Design review of an antibody Fv against an Alexandrium rhodanese domain-containing protein

The Fv covers a patch of the rhodanese domain-containing protein from Alexandrium made of two helical segments and the loops that follow them. The patch presents a mostly acidic group of charged side chains, several hydrophobic ones and some exposed backbone.

Target sequence: MVAFQESVKWDDGFEGLFGKEGLVLLDVRNPGEVEEKPHDDSVNVPCKMGDDPSEVMKAAIDDGKIPSDVNAPIIVFCAVGGRSARAVEALRGLGYKQVMNGGGADGVKKAKAAQP

Starting design: VH: DVQLQESGPSLVKPSQTLSLTCSVTGDSVTSRFWSWIRKFPGNRLEYMGYVTDKGSTKYNPSLKSRISITRDTSKNQYYLDLNSVTTEDTATYYCANKSGRYWGQGTLVTVSA VL: DIVLTQSPATLSVTPGNSVSLSCRASQSVGEMLHWYQQKSHESPRLLIKFVSDLLSGIPSRFSGSGSGTDFTLSINSVETEDFGMYFCQQKGLFPWTFGGGTKLEIK

Predicted structure:
Amino acid sequence: MVAFQESVKWDDGFEGLFGKEGLVLLDVRNPGEVEEKPHDDSVNVPCKMGDDPSEVMKAAIDDGKIPSDVNAPIIVFCAVGGRSARAVEALRGLGYKQVMNGGGADGVKKAKAAQP
Amino acid sequence: DVQLQESGPSLVKPSQTLSLTCSVTGDSVTSRFWSWIRKFPGNRLEYMGYVTDKGSTKYNPSLKSRISITRDTSKNQYYLDLNSVTTEDTATYYCANKSGRYWGQGTLVTVSA
Amino acid sequence: DIVLTQSPATLSVTPGNSVSLSCRASQSVGEMLHWYQQKSHESPRLLIKFVSDLLSGIPSRFSGSGSGTDFTLSINSVETEDFGMYFCQQKGLFPWTFGGGTKLEIK
Repeated sequence: MVAFQESVKWDDGFEGLFGKEGLVLLDVRNPGEVEEKPHDDSVNVPCKMGDDPSEVMKAAIDDGKIPSDVNAPIIVFCAVGGRSARAVEALRGLGYKQVMNGGGADGVKKAKAAQP
Repeated sequence: DVQLQESGPSLVKPSQTLSLTCSVTGDSVTSRFWSWIRKFPGNRLEYMGYVTDKGSTKYNPSLKSRISITRDTSKNQYYLDLNSVTTEDTATYYCANKSGRYWGQGTLVTVSA
Repeated sequence: DIVLTQSPATLSVTPGNSVSLSCRASQSVGEMLHWYQQKSHESPRLLIKFVSDLLSGIPSRFSGSGSGTDFTLSINSVETEDFGMYFCQQKGLFPWTFGGGTKLEIK
């Protein structure tokens, strides 16, 4: 039984992006974390604490994993919100206007299930 | 090493469909996003649209559903169909991957009565 | 559609001198601004992506700067192989659009 992990860092109001057309759920956990605790309907772009988040995000945009449209709504999450905060900062620096830190994968999964 | 090569007619009559083929070597057509771009006389470039690695498409609204981009994974090719052409569709047509790293040589298509 | 205005339309330069090419967007495109070179009888060649990131194999005399709406391509000490057309492209707001180009020619 895998216990619920509480988020330690997130952007208030990230839930407001649910329901927006073209919403991307961006999972920046390592592949082993995704295998252990899957998050369906998300795109995995691993972004470790030692990585340069801007370079990781640019590569993902080039590969088409992240839409290049700066108005694309994106919720970024990881295990508890730390890595995703760094990725959000990088995406905002690239000009994305609707990108928010959803915190931890468990919290995002719960928030998605709570939508109408 | 990825290489792209356009092929198709150099002359198309008004109201007909312009059909072009891009042959891809050095990579699978299913491994990247692939684009069509055209260059009009006078050096104006227009991005026409792309097809994703999953087969979804996105088209420039200026082409008003006249455009179709498809692919054939067994031949490792992707295609442009542009319906109801006019003389204003005369341009050099390029295939390219979405990132713009790899381009074909370009093929001039003239639309003339 | 986002309009990219490139200036000047033509830039005449003596090899060895440095130049700057301007690209101005009608609204913010973030950092989603890329630069291409196109020489006569060739396909476009991607030089710089994301404003300032040189592609592998591009000489270091090329550099890019700017953000949002105002972008610059700089060529330090122009060489004869640099003459040709230069286009900016934005990929921040679909449809993705190109500037009208700057022709770099020998003075």

All structures and shifts in binding described here are predictions, and none comes from an experiment. Numbering is sequential along each chain, with no antibody scheme applied. Binder residues carry the label VH or VL, and the others belong to the target.

In the starting design, VL F50 lies against target K58, I61 and D62 on one helix, flanked by salt bridges from VL K49 to D62 and from VL D53 to K58. VL M32 rests on target V70 and Y96, and VL L93 also meets V70. VL E31, VL K91 and VL G92 make backbone hydrogen bonds with target L94, S68 and V70, respectively. VH F33 covers target G64, and VH K98 hydrogen-bonds to the backbone of I61. Each variant is built on the best design so far and compared with it.

The first change, VL D53→A in CDR-L2, is predicted to destabilize the complex. The aspartate pairs with target K58 but also sits near the like charge of E55, whereas alanine has no lasting contact. The salt bridge appears to be worth more than any relief from repulsion, and the aspartate stays.

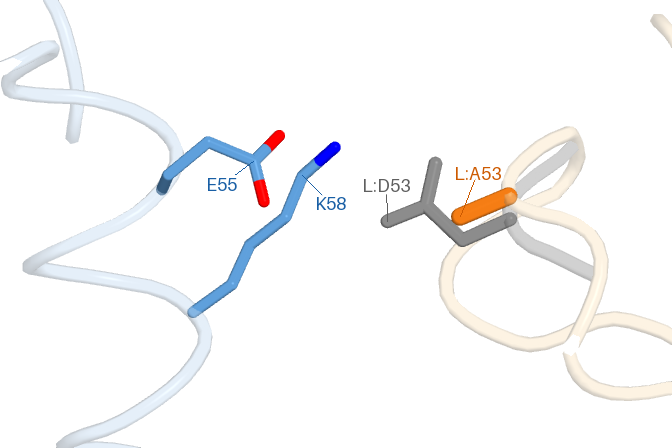
VL D53→A beside target E55 and K58, with the old side chain in gray, the new one in orange and target residues in blue. Here and below, any dashes link polar atoms that lie close in one sampled model; only those that persist from model to model count as bonds in the text.

With VL E31→D in CDR-L1, predicted affinity decreases. Both residues lie against target L94 and share a backbone-to-backbone hydrogen bond with it. Aspartate holds the same charge on a shorter side chain, but the contacts do not explain the loss. The change is dropped.

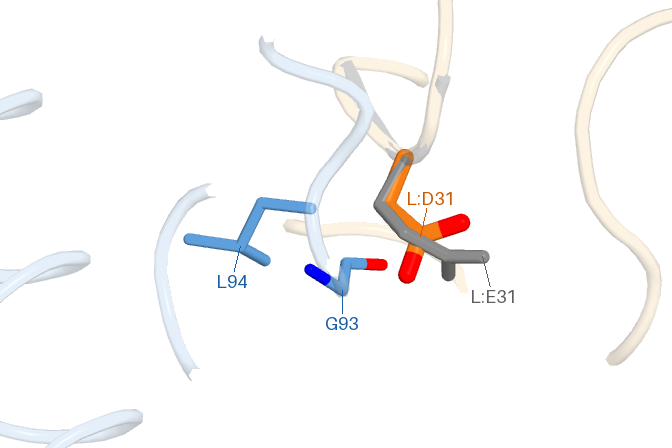
VL E31→D, shown with target G93 and L94.

A variant combining VL G92→D and VL L93→F in CDR-L3 ranks far worse. The original pair holds target V70, glycine through its backbone and leucine through packing. The variant yields no reliable bound structure, so its contacts are unknown. A side chain in place of glycine could disturb the close backbone approach, or the phenyl ring could crowd the target loop, but neither change is isolated. The starting design stands.

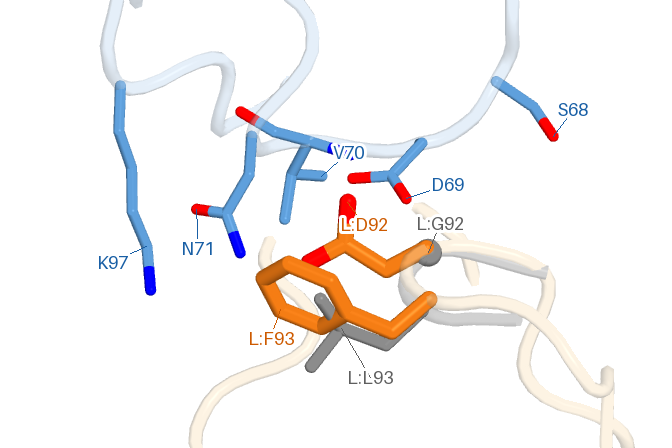
VL G92→D and VL L93→F, laid onto the earlier design's pose near target S68, D69, V70 and N71.

Computed binding goes up sharply with VL M32→L in CDR-L1. Leucine keeps methionine's contacts with target V70 and Y96 and also packs against S68 and L94. Its branched, less flexible side chain probably fits this largely hydrophobic spot more snugly and gives up less freedom on binding. This variant becomes the best design so far.

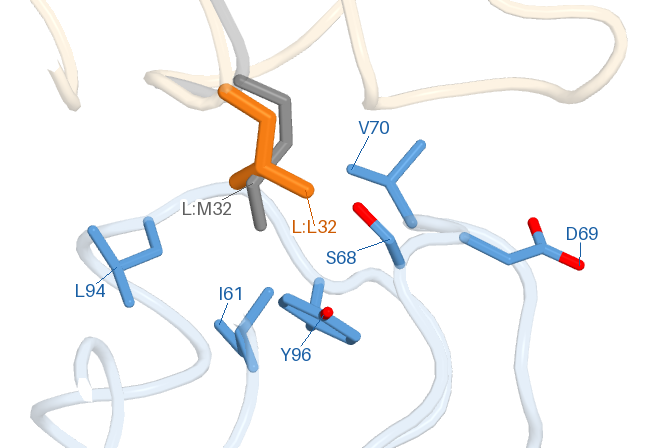
VL M32→L among target S68, V70, L94 and Y96.

VH F33→L in CDR-H1 leaves predicted affinity about the same. The phenyl ring lies on target G64, while leucine only grazes D63 and G64. Since loosening this contact has so little effect, the ring seems to contribute little. Phenylalanine is retained.

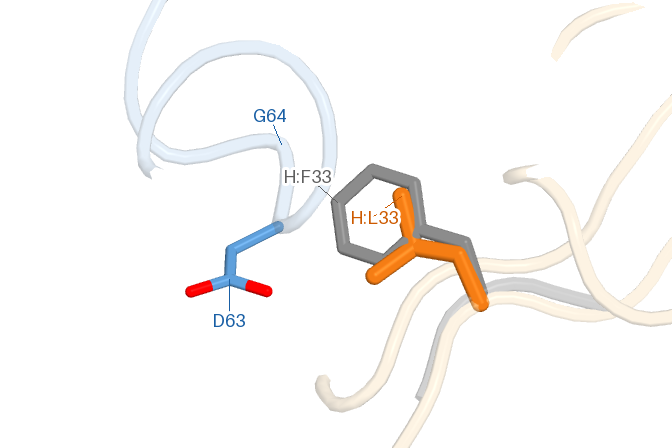
VH F33→L next to target D63 and G64.

VL L32→A is expected to hurt binding badly. Leucine spans target S68, V70, L94 and Y96, and with alanine the Fv can no longer be placed on the target with confidence. A lone methyl group presumably leaves that space unfilled, which suggests that this position anchors the interface. Leucine stays.

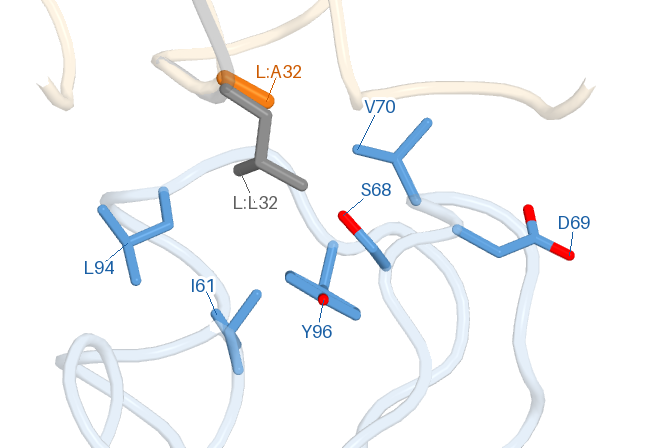
VL L32→A, superimposed on the earlier design's pose with target S68, V70, L94 and Y96.

The variant with VH F33→Y ranks about level with the best design so far. Tyrosine preserves the ring's contact with target G64 and adds a hydrogen bond to that residue's backbone. A new hydrogen bond often does little more than replace one made to water, which may be the case here. The change is not carried forward.

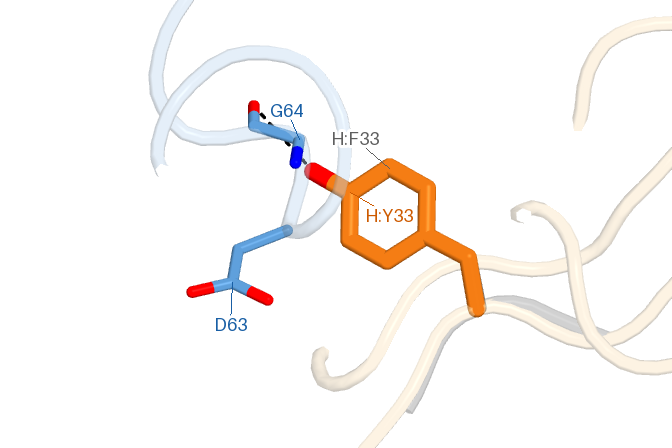
VH F33→Y, shown with target D63 and G64.

Together, VL G30→S in CDR-L1 and VL F50→I in CDR-L2 are predicted to destabilize the complex severely. Beforehand, the glycine only brushes target L94 and G95, while the phenylalanine lies across K58, I61 and D62. The variant's modelled position is too uncertain to read contacts from. Isoleucine may be a poor substitute for a broad, flat ring against the helix, although serine could also alter the shape of its own loop. Neither change is kept.

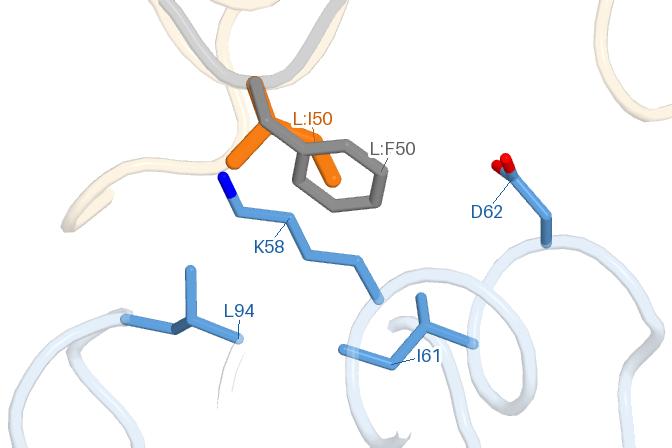
VL F50→I, laid onto the earlier design's pose beside target K58, I61 and D62.

Predicted affinity decreases when VH S99→T in CDR-H3 is paired with VL L32→I. Threonine sits against target D62 just as serine does. Isoleucine keeps target V70 and Y96 but loses leucine's contacts with S68 and L94. The two side chains are the same size, so branching closer to the backbone is a plausible cause, though a cost from the threonine cannot be excluded. Both changes are set aside.

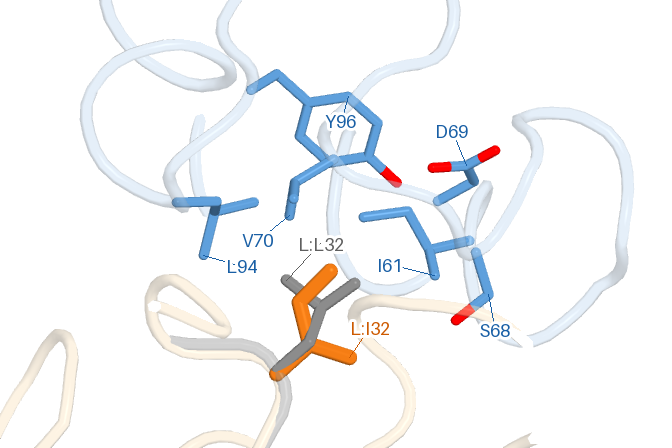
VL L32→I among target S68, V70, L94 and Y96.

With VL L32→V alone, computed binding goes down steeply. Valine still faces target S68, V70, L94 and Y96, but merely skims the residues that leucine presses against. It is a carbon smaller and branches nearer the backbone, so it probably falls short. Hydrophobic character apparently has to come with suitable reach and shape, and leucine is again retained.

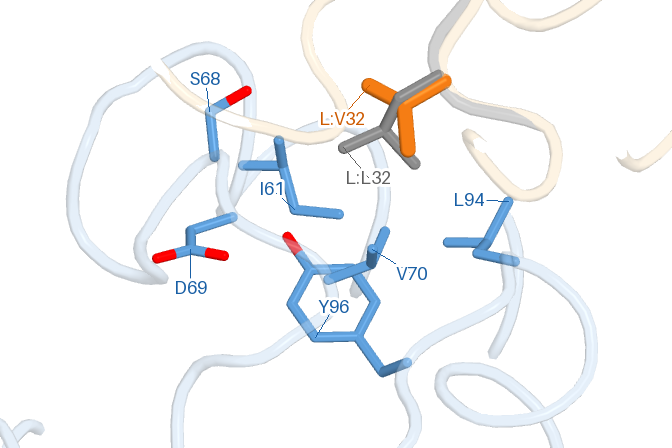
VL L32→V, shown with target S68, V70, L94 and Y96.

The combination of VH S99→A and VL E31→K is predicted to stabilize the complex. The contacts remain as they were: alanine rests on target D62, and lysine keeps both the packing and the backbone hydrogen bond with L94. Swapping a negative charge for a positive one may suit a patch that leans acidic, and alanine may spare the cost of partly burying a hydroxyl. The contacts confirm neither idea, and the gain cannot be assigned to one change. Both join VL L32 in the new best design so far.

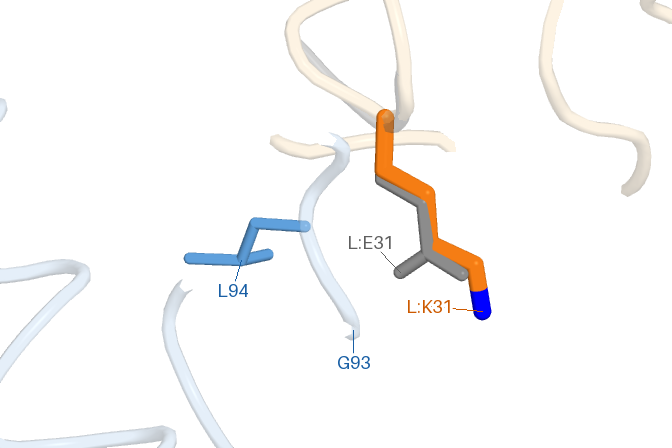
VL E31→K beside target G93 and L94.

Making VL V51→A in CDR-L2 along with VL L93→G has little effect on computed binding. Neither valine nor alanine at VL 51 engages the target steadily. In the best design so far, VL L93 lies only loosely against target S68, D69 and N71, and glycine stays in faint contact with S68 and D69. Elsewhere, VL L32 loses its packing against target L94 and VL K91 loses its backbone hydrogen bond to S68, with no evident net cost. The changes are not adopted.

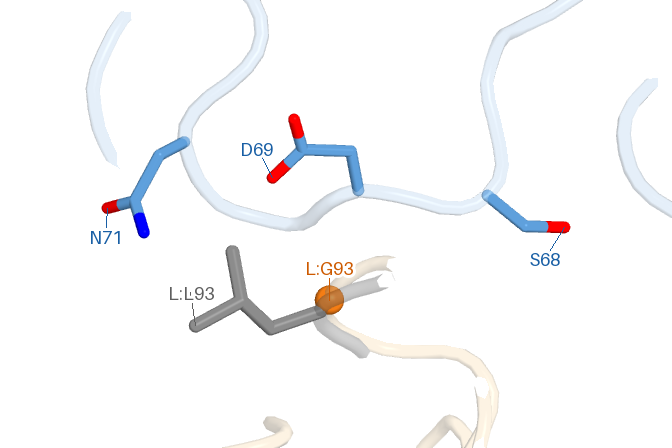
VL L93→G near target S68, D69 and N71.

A variant carrying VH K98→R in CDR-H3 and VL G30→A ranks worse. Arginine hydrogen-bonds to the backbone of target I61 and D62, as lysine does at this stage. Alanine settles against target G95, where glycine only brushes V70, L94 and G95, and VL L93 gains packing against V70. These contacts do not account for the decline. The bulkier arginine or the loss of glycine's backbone freedom could be responsible, and both changes are dropped.

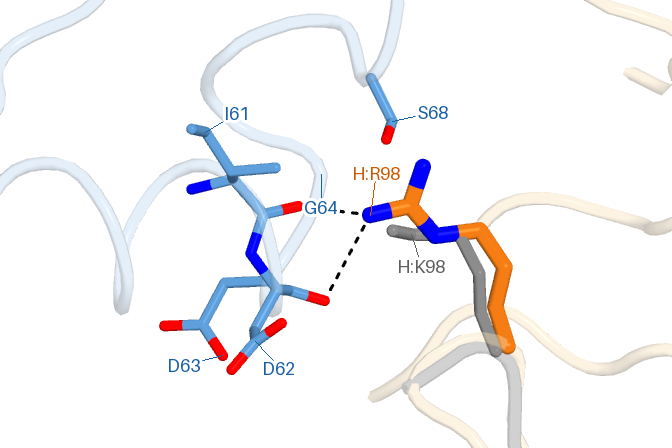
VH K98→R, shown with target I61, D62, D63 and G64.

VL F50→E and VL D53→W, made together in CDR-L2, are expected to hurt binding greatly. They remove the ring that covers target K58, I61 and D62 along with the salt bridge to K58, and no dependable bound arrangement emerges. In the earlier pose, glutamate would bring a negative charge near target D62 and the nonpolar I61, while tryptophan would put a large neutral ring in place of a charged partner. Either could be damaging, and neither is kept.

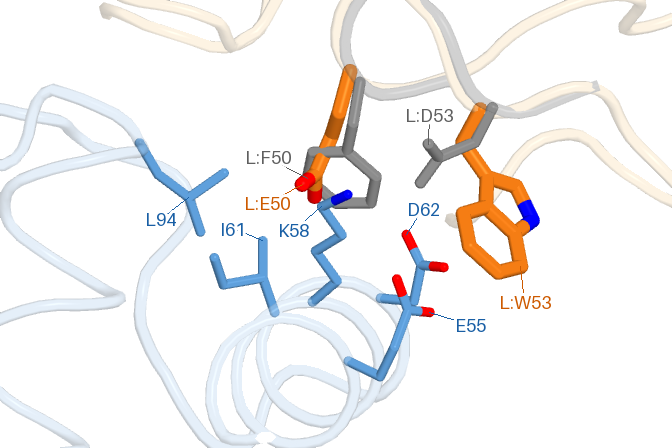
VL F50→E and VL D53→W, superimposed on the earlier design's pose with target E55, K58, I61 and D62.

On its own, VL L93→G leaves predicted affinity essentially unchanged. Leucine's light contact with target S68, D69 and N71 shrinks to a light contact with S68. Once more VL L32 loses its packing against target L94, and VL K91 its hydrogen bond to S68. The side chain at VL 93 therefore looks dispensable in this setting, and the advantage of leucine at VL 32 probably reflects its overall fit more than its contact with L94 alone. The change is not carried forward.

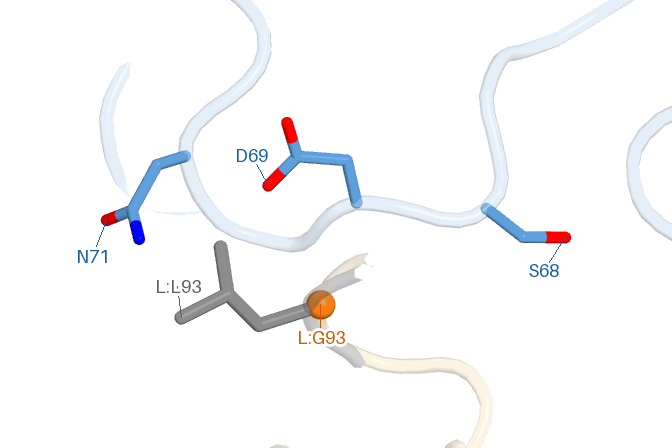
VL L93→G, shown with target S68, D69 and N71.

The best design overall carries VL M32→L, VL E31→K and VH S99→A. It ranks far better than the starting design, and its interface is predicted with confidence.

Final design: VH: DVQLQESGPSLVKPSQTLSLTCSVTGDSVTSRFWSWIRKFPGNRLEYMGYVTDKGSTKYNPSLKSRISITRDTSKNQYYLDLNSVTTEDTATYYCANKAGRYWGQGTLVTVSA VL: DIVLTQSPATLSVTPGNSVSLSCRASQSVGKLLHWYQQKSHESPRLLIKFVSDLLSGIPSRFSGSGSGTDFTLSINSVETEDFGMYFCQQKGLFPWTFGGGTKLEIK

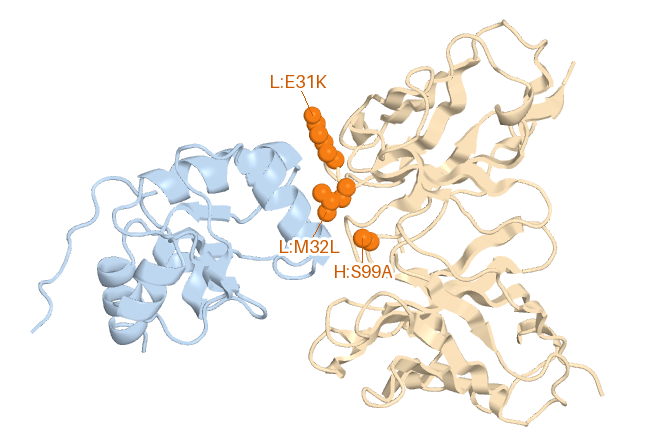
The whole final complex, with the target in pale blue, the binder in pale orange and the side chains that differ from the start as orange spheres.

What the predictions favor most clearly on this target is leucine at VL 32, seated among target S68, V70, L94 and Y96. Methionine, valine and alanine all rank far below it, and isoleucine, tried only alongside another change, also ranks worse. Against the charged helix they favor an acidic VL 53 to pair with target K58 and, on the less direct evidence of paired changes, an aromatic ring at VL 50. Lysine at VL 31 and a small alanine at VH 99 are favored as a pair.

Around these positions, the modelled interface is held by hydrogen bonds involving backbone: VL K31 with target L94, VL G92 with V70, VL K91 and VL W96 with S68, and VH K98 with I61 and D62. VL K49 adds its salt bridge to target D62, though no variant tests it. There is latitude at VH 33, which accepts leucine or tyrosine, and at VL 93, which accepts glycine. The predictions argue against shrinking VL 32 or removing the charge at VL 53. They also suggest caution in replacing VL F50, VH K98 or the glycines at VL 30 and VL 92, since every variant that does so ranks worse, although each includes a second change.